# Designing a minibinder against a DUF1476 family protein

A lone tyrosine sits on the last helix of our target, a DUF1476 family protein from Acetobacteraceae, with arginines on one side and a largely hydrophobic stretch on the other. What should a 72-residue, three-helix binder offer this surface? Every structure and outcome here comes from computational prediction of the interface, and none has been measured.

The target: MTQIQTALAADITLHSLEQATAESPRARRNLLIGLWAGRRLGLPEAELPRYALDVMWVDHAEPGDADVIHKLAADFDAAGCCVGDEALRSELTVAQRRAYAETVLHLL

The starting binder: RRRRRRRRFARLRRIFRRLIRRLRENFRGGFQSSDDIRDFFESYAKEFDFDEEEREIFDIAIDLLIEWFFNR

A model of the two together, with the target as the first chain:
Amino acid sequence: MTQIQTALAADITLHSLEQATAESPRARRNLLIGLWAGRRLGLPEAELPRYALDVMWVDHAEPGDADVIHKLAADFDAAGCCVGDEALRSELTVAQRRAYAETVLHLL
Amino acid sequence: RRRRRRRRFARLRRIFRRLIRRLRENFRGGFQSSDDIRDFFESYAKEFDFDEEEREIFDIAIDLLIEWFFNR
Repeated sequence: MTQIQTALAADITLHSLEQATAESPRARRNLLIGLWAGRRLGLPEAELPRYALDVMWVDHAEPGDADVIHKLAADFDAAGCCVGDEALRSELTVAQRRAYAETVLHLL
Repeated sequence: RRRRRRRRFARLRRIFRRLIRRLRENFRGGFQSSDDIRDFFESYAKEFDFDEEEREIFDIAIDLLIEWFFNR
């Protein structure tokens, strides 16, 4: 299934993800933090939608944010980026507030 | 309580629906600067007795509206 999954992921666009997350603050938060983290990792713009989808995939909708934080921390560590736990949690809070505001405005 | 987030979302949505309607009425000819938008929303901010989190989200939404109107 890896070849089919890879082909489906290759069709993912930022526009489609923005539409799919427009009414869910949690999903939109994960999109936003994924885009931020992908850019901080130095990924090309064409790869950002796939990276954000990967972030959304690891979120198991449990209370707390451990799965997302663990993925981001592992990815930054593997890339040699100096982004600590406190910075990650701060950026997640920023993403959550922005996701909330965007969802409020979209539903108008 | 644990459901405060849902109530906060619904409250902010109702507030913004009302304020955007009034914004359109007050600025039918358009905006001369982003300050018009910010000043408008700030003039109403005290009426809603926002808690800290609501205030942060309110501010972000104003920034997004300014970005939408002036930067697309």

Each trial mutates the incumbent, the best binder so far. Binder helices 1 and 3 face the target's Arg97 to Leu108, a stretch that includes that tyrosine, Tyr100. Residues numbered above 72 always belong to the target.

## Trial 1

Binder Leu12 grazes the target's Val104, Phe16 rests on Val104 and Leu105, Leu64 lies against Ala101, Glu102 and Leu105, and Leu65 also meets Leu105. Are L12Y, F16Y, L64T and L65M together likely to harm binding?

Yes, they are likely harmful, and no reliable pose emerges. Adding hydroxyl groups around a hydrophobic patch may be costly, though we cannot single out one mutation.

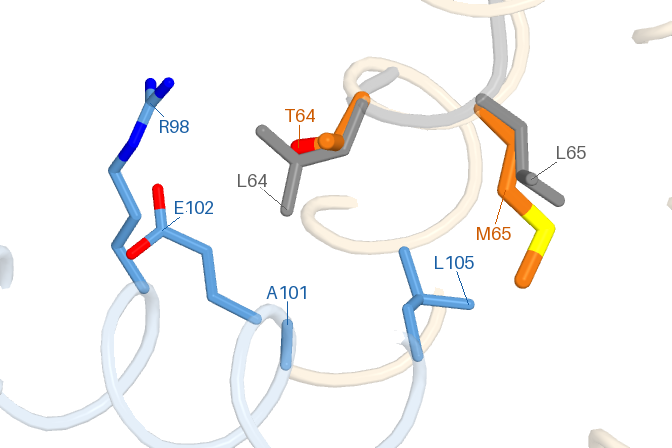
L64T and L65M, laid onto the earlier pose near target Ala101, Glu102 and Leu105, with old side chains gray, new ones orange and target residues blue. Dashes in these pictures mark polar contacts in a single prediction; a bond that most other predictions lack is treated as absent in the text.

## Trial 2

Binder Glu56 leans on the target's Arg97, while Leu12 and Leu64 flank Val104 and Leu105. Would L12M, E56L and L64H leave binding unaffected?

No, predicted binding drops, and the binder cannot be placed with confidence. A polar histidine ring may substitute poorly for Leu64, but the other mutations could contribute.

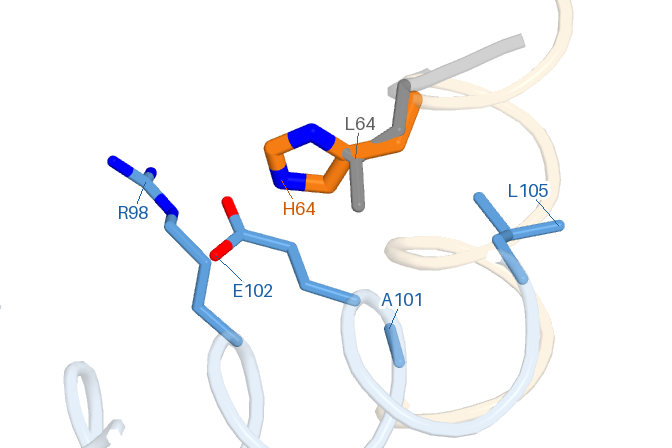
L64H beside target Arg98, Ala101, Glu102 and Leu105.

## Trial 3

Binder Arg1 has no lasting contact with the target. Suppose we reverse its charge with R1E. What happens to binding?

Probably little change at all. Glu1 is equally detached, which presumably makes its charge unimportant. The incumbent stays.

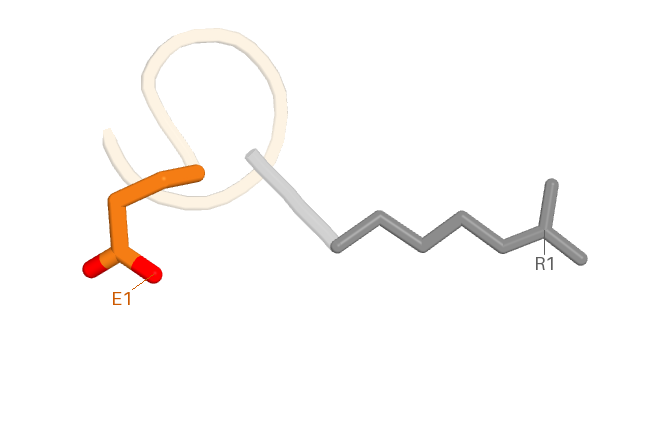
R1E, with the old binder laid onto the new pose and no target residue near enough to draw.

## Trial 4

Binder Phe16 covers the target's Val104 and Leu105, Arg17 brushes Leu107 and Leu108, and Leu65 touches Leu105. Would trading the incumbent for F16Q, R17L and L65M be an improvement?

No, it is a predicted setback, with no dependable pose. A polar glutamine in place of the phenyl ring is a plausible culprit, though it is not tested alone.

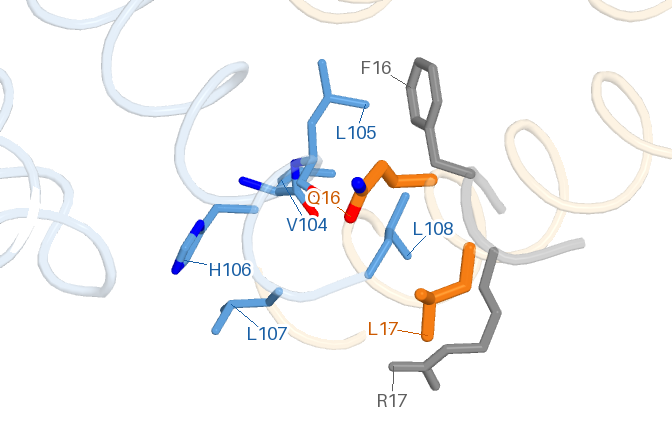
F16Q and R17L, laid onto the earlier pose along target Val104 to Leu108.

## Trial 5

Someone claims that F16Y alone, adding a hydroxyl to the binder ring on Val104 and Leu105, makes a better binder. Do we agree?

We disagree: it is predicted to bind worse, and its placement is uncertain. The hydroxyl may crowd these target side chains or lose water without gaining a hydrogen-bond partner.

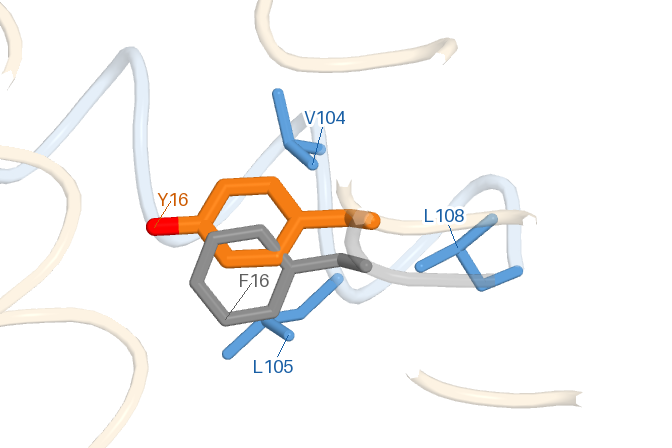
F16Y near target Val104, Leu105 and Leu108.

## Trial 6

Binder Arg5 touches Tyr100, and Phe9 spans Tyr100, Thr103, Val104 and Leu107. On helix 3, Ile57 meets Arg97, Tyr100 and Ala101, while Ile60 meets Arg97, Arg98 and Ala101. What happens with R5V, F9M, I57Q and I60Y?

Binding probably deteriorates, and no convincing complex forms. Polar glutamine and bulky tyrosine may both fit badly over the target's small Ala101.

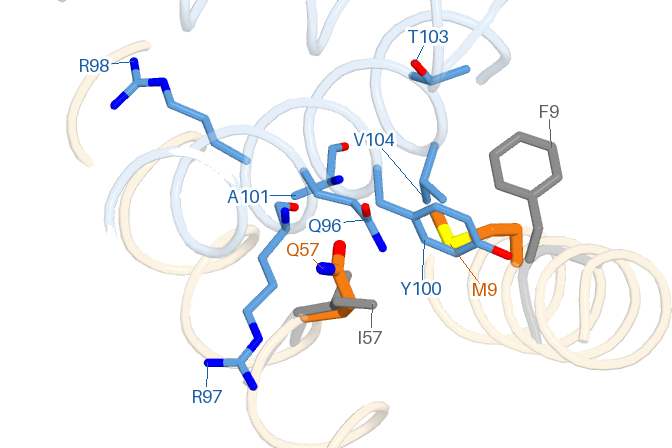
F9M and I57Q, laid onto the earlier pose around target Arg97, Tyr100, Ala101 and Val104.

## Trial 7

Take binder Arg5 and Phe9, both on Tyr100, and Ile60, over Ala101. Is shrinking them with R5G, F9L and I60V likely to be harmful?

No, the predicted benefit is large, and this becomes the incumbent. Gly5 only skims Tyr100. Leu9 contacts the target's Pro25, Tyr100, Thr103 and Val104, and its backbone hydrogen-bonds to Tyr100. Val60 keeps Arg97 and Ala101, although Ile57 loses Arg97.

Elsewhere, binder Leu12 settles onto Val104, and Arg13 gains a salt bridge to the target's Glu23 and a hydrogen bond to the Thr103 backbone. Smaller side chains may let helix 1 seat more closely, but the credit belongs to the set.

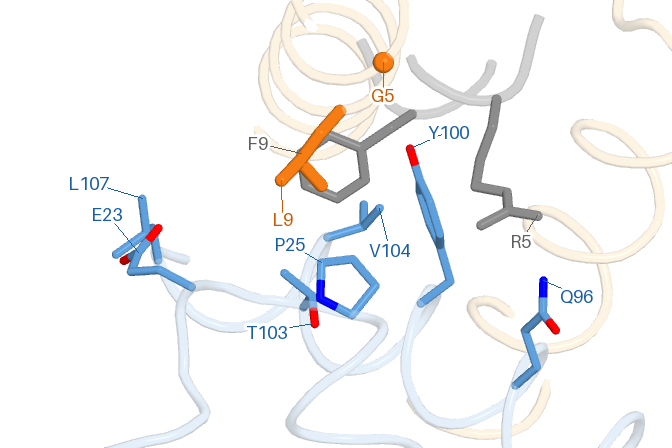
F9L and R5G with target Glu23, Pro25, Tyr100, Thr103 and Val104.

## Trial 8

Binder Gly5 skims Tyr100, Arg13 holds the target's Glu23 and Thr103, Phe16 covers Val104 and Leu105, and Ile57 meets Tyr100 and Ala101. Would G5P, R13W, F16V and I57L leave binding unaffected?

No, predicted binding falls sharply, with no trustworthy pose. Tryptophan cannot make a salt bridge, valine has less reach than phenylalanine, and proline can disrupt a helix. Any of these could matter.

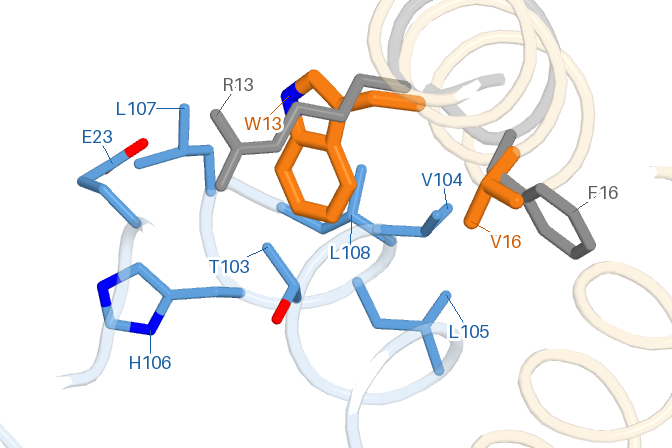
R13W and F16V, laid onto the earlier pose near target Glu23, Thr103, Val104 and Leu105.

## Trial 9

Binder Leu64 sits against the target's Ala101, Glu102 and Leu105. Suppose we introduce only L64Y. How does binding respond?

It probably weakens a great deal, and the model finds no secure placement. This spot seems to suit leucine's shape and hydrophobicity, which would also fit the earlier losses involving threonine and histidine.

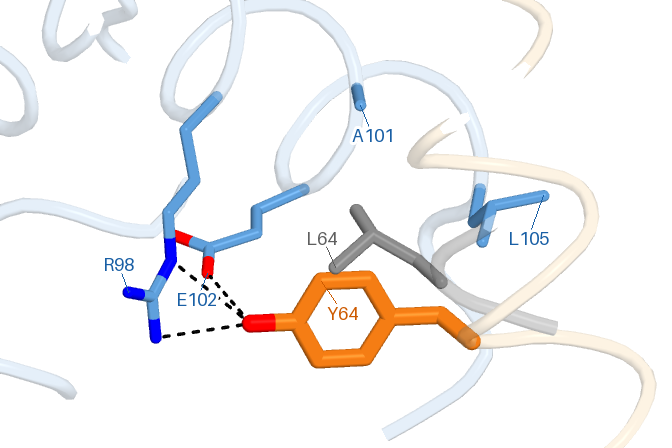
L64Y beside target Arg98, Ala101, Glu102 and Leu105.

## Trial 10

Binder Ile20 touches the target's last residue, Leu108. Would swapping the incumbent for I20Y improve our hit?

Yes, it is a predicted improvement, and we carry it forward. Tyr20 still lies against Leu108, and binder Arg17 gains a hydrogen bond to the His106 backbone. The edge of the interface may have room for a ring and leave its hydroxyl in water.

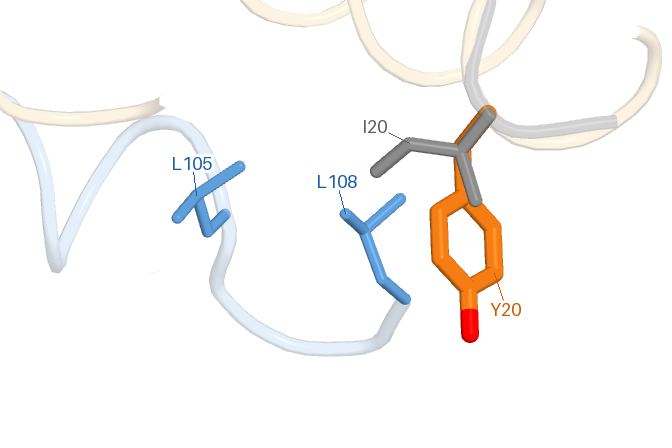
I20Y near target Leu105 and Leu108.

## Trial 11

Binder Arg8 rests on Tyr100 and Glu56 on Arg97, while Arg1 and Phe70 make no steady target contact. Would you agree that R1E, R8I, E56A and F70L make a better binder?

The prediction agrees, and this is the new incumbent. Ile8 only grazes Tyr100, Ala56 still meets Arg97, and Glu1 and Leu70 stay clear. Binder Ile57 regains Arg97 and Ala61 reaches Ala101, although the backbone hydrogen bonds from Gly5 and Leu9 to Tyr100, and the Arg17 bond to His106, disappear. Closer packing of helix 3 may outweigh those losses, but no mutation is isolated.

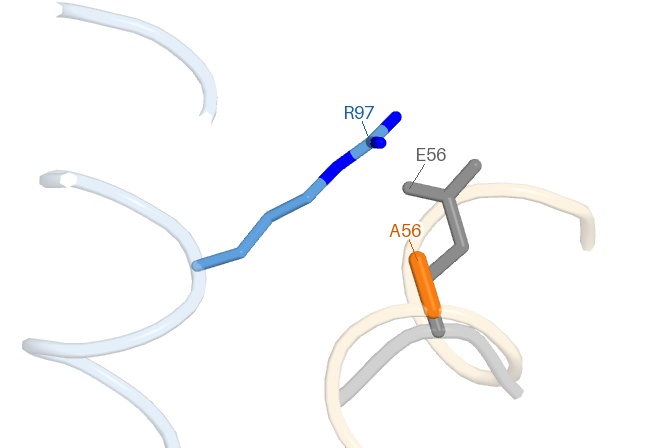
E56A beside target Arg97.

## Trial 12

Binder Gly5 skims Tyr100, Leu9 contacts the target's Pro25, Thr103 and Val104, and Leu65 meets Leu105. What happens with G5F, L9M and L65S?

Binding probably deteriorates. Phe5 and Met9 both reach Tyr100, with Met9 keeping leucine's other partners. But Ser65 hardly reaches Leu105, and Phe16 loses Val104. Extra contact at the tyrosine apparently fails to repay thinner cover on the hydrophobic patch.

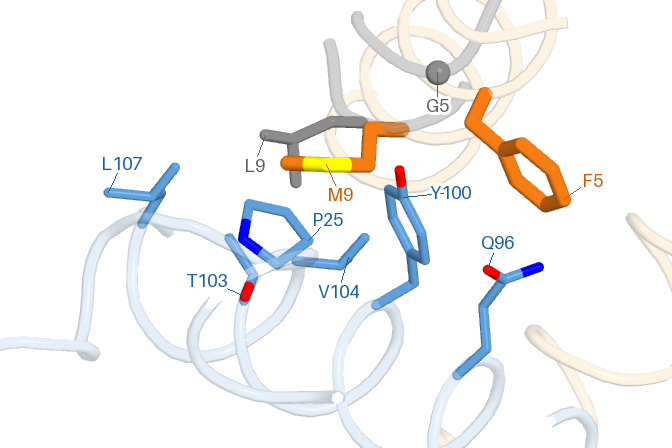
L9M and G5F near target Pro25, Tyr100, Thr103 and Val104.

## Trial 13

Binder Phe16 covers Val104 and Leu105, and Trp68 also touches Leu105 in this incumbent. Phe31 and Glu42 have no steady target partner. Are F16M, F31N, E42A and W68A likely to do harm?

Yes, harm is predicted. Met16 keeps only Val104, and Ala68 joins Asn31 and Ala42 in making no lasting contact. Uncovering Leu105 is a likely cause, though the binder's own fold could also suffer.

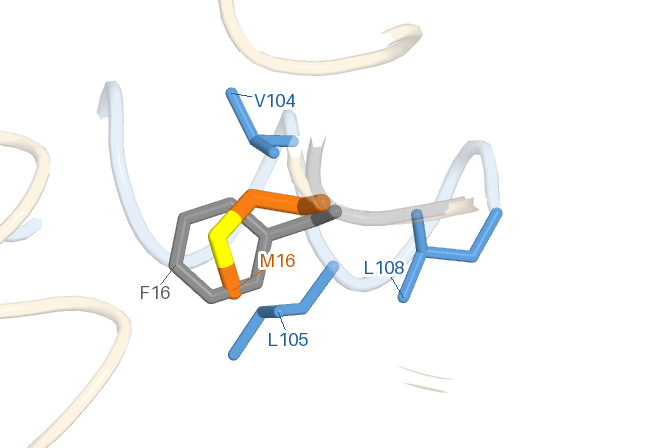
F16M near target Val104, Leu105 and Leu108.

## Trial 14

Binder Leu12 touches Val104, while Ile57, Val60 and Leu64 surround Ala101 and reach from Arg97 to Leu105. Would L12I, I57E, V60Y and L64I leave binding unaffected?

No, predicted binding drops, and the pose shifts. Ile12 only brushes Tyr100 and Val104. Glu57 hydrogen-bonds to Tyr100, Tyr60 leans on it, and Ile64 spans Arg97, Tyr100, Ala101 and Leu105. Binder Glu67 gains a salt bridge to Arg97, but Glu53 leaves that arginine, Leu9 loses Thr103 and Phe16 loses Val104. The new polar bonds apparently cannot replace the original fit.

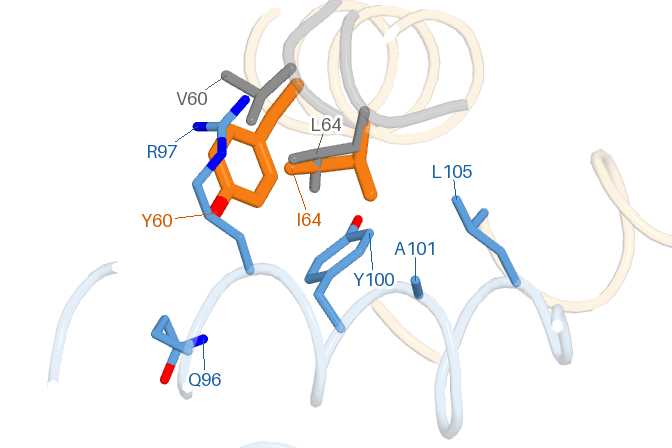
L64I and V60Y, with the old binder laid onto the new pose, near target Arg97, Tyr100, Ala101 and Leu105.

## Trial 15

Binder Tyr20 lies against the target's Leu108. Suppose Y20I restores the original residue. What happens to binding?

Probably very little, and the incumbent stays. Ile20 barely reaches Leu108. Tyrosine's earlier advantage may depend on the surrounding sequence, or on the Arg17 hydrogen bond that has since gone.

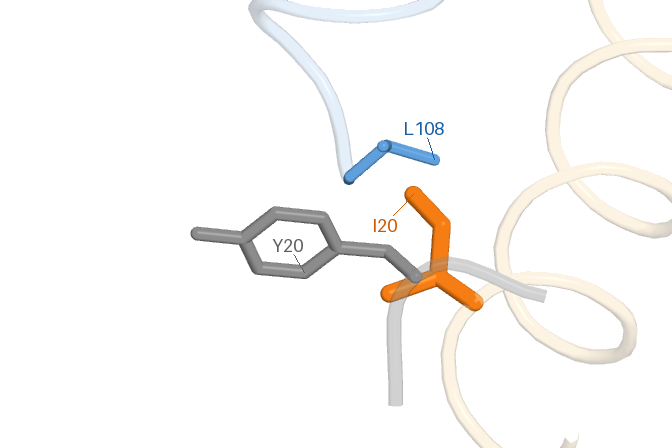
Y20I beside target Leu108.

## Trial 16

Binder Phe16 still covers Val104 and Leu105, now in a much altered design. Would swapping the incumbent for its F16Y variant improve our hit?

No, it is a large predicted setback. Tyr16 keeps both partners and adds Leu108, so the contacts alone do not explain the loss. As in trial 5, the hydroxyl may be unwelcome among hydrophobic side chains.

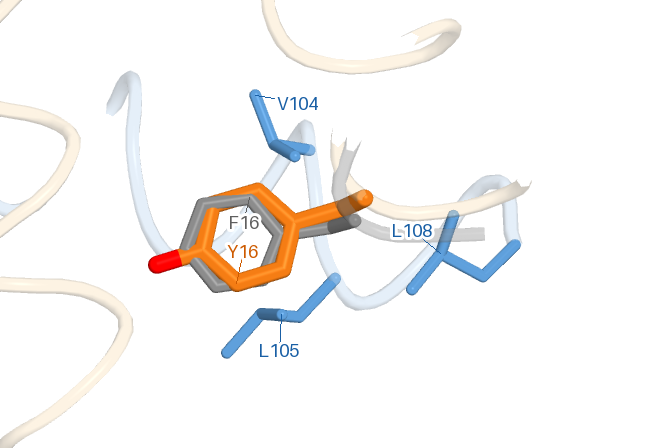
F16Y among target Val104, Leu105 and Leu108.

## Trial 17

Binder Arg11 and Asn26 on helix 1, and Phe58 on helix 3, make no steady contact with the target. Would you accept the claim that R11K, N26K and F58Y give a better binder?

The prediction supports it, and we keep all three. The new side chains also stay off the target, so contacts offer no explanation. An effect on the binder's own helices is possible.

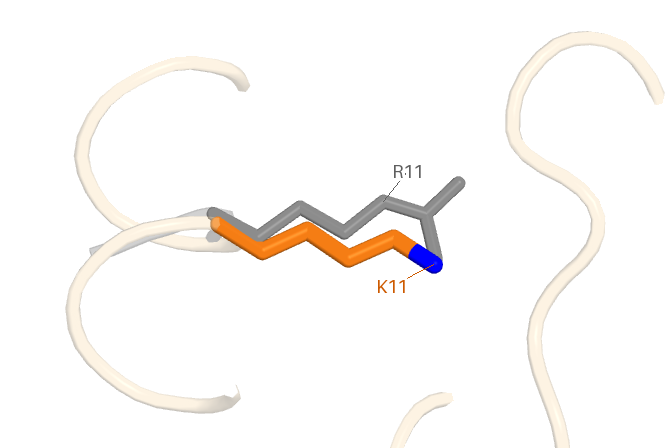
R11K, with no target residue near enough to draw.

## What this target wants

The best design overall comes from trial 17 and carries the mutations of trials 7, 10, 11 and 17. Its interface is modelled with confidence, and it is predicted to bind far better than the start.

Its sequence: ERRRGRRILAKLRRIFRRLYRRLREKFRGGFQSSDDIRDFFESYAKEFDFDEEERAIYDVAIDLLIEWFLNR

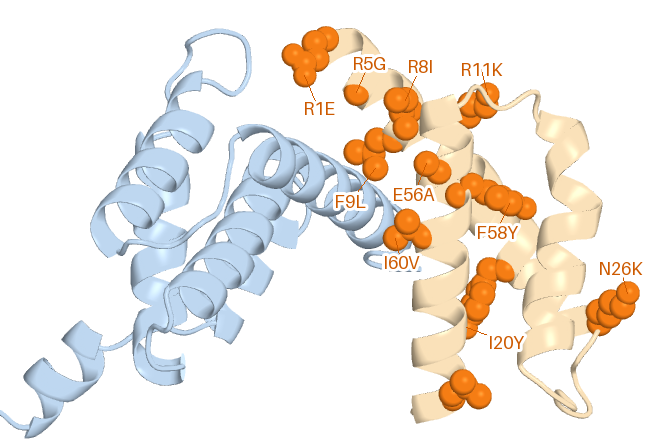
The final complex, with the target pale blue, the binder pale orange and side chains that differ from the start as orange spheres.

The predictions favor close hydrophobic cover of the target's Ala101, Val104 and Leu105. Binder Phe16 and Leu64 have the clearest support, since tyrosine alone at either position is heavily penalized. Leu12 adds cover on Val104, while Ile57, Val60 and Ala61 surround Ala101. Leu65 and Trp68 seem worth keeping, though they are only changed in groups.

Near the target's Tyr100, the predictions favor modest side chains, with binder Gly5, Ile8 and Leu9. Charges sit at the rim, where binder Arg13 pairs with the target's Glu23 and the Thr103 backbone, and binder Glu53 pairs with Arg97. Alanine suffices at binder position 56, and position 20 accepts tyrosine or isoleucine beside Leu108.

The predictions disfavor polar groups at binder positions 16 and 64 and, less certainly, a polar residue at 57 or a bulky ring at 60. New contacts appear to be a poor trade when they uncover Val104 or Leu105.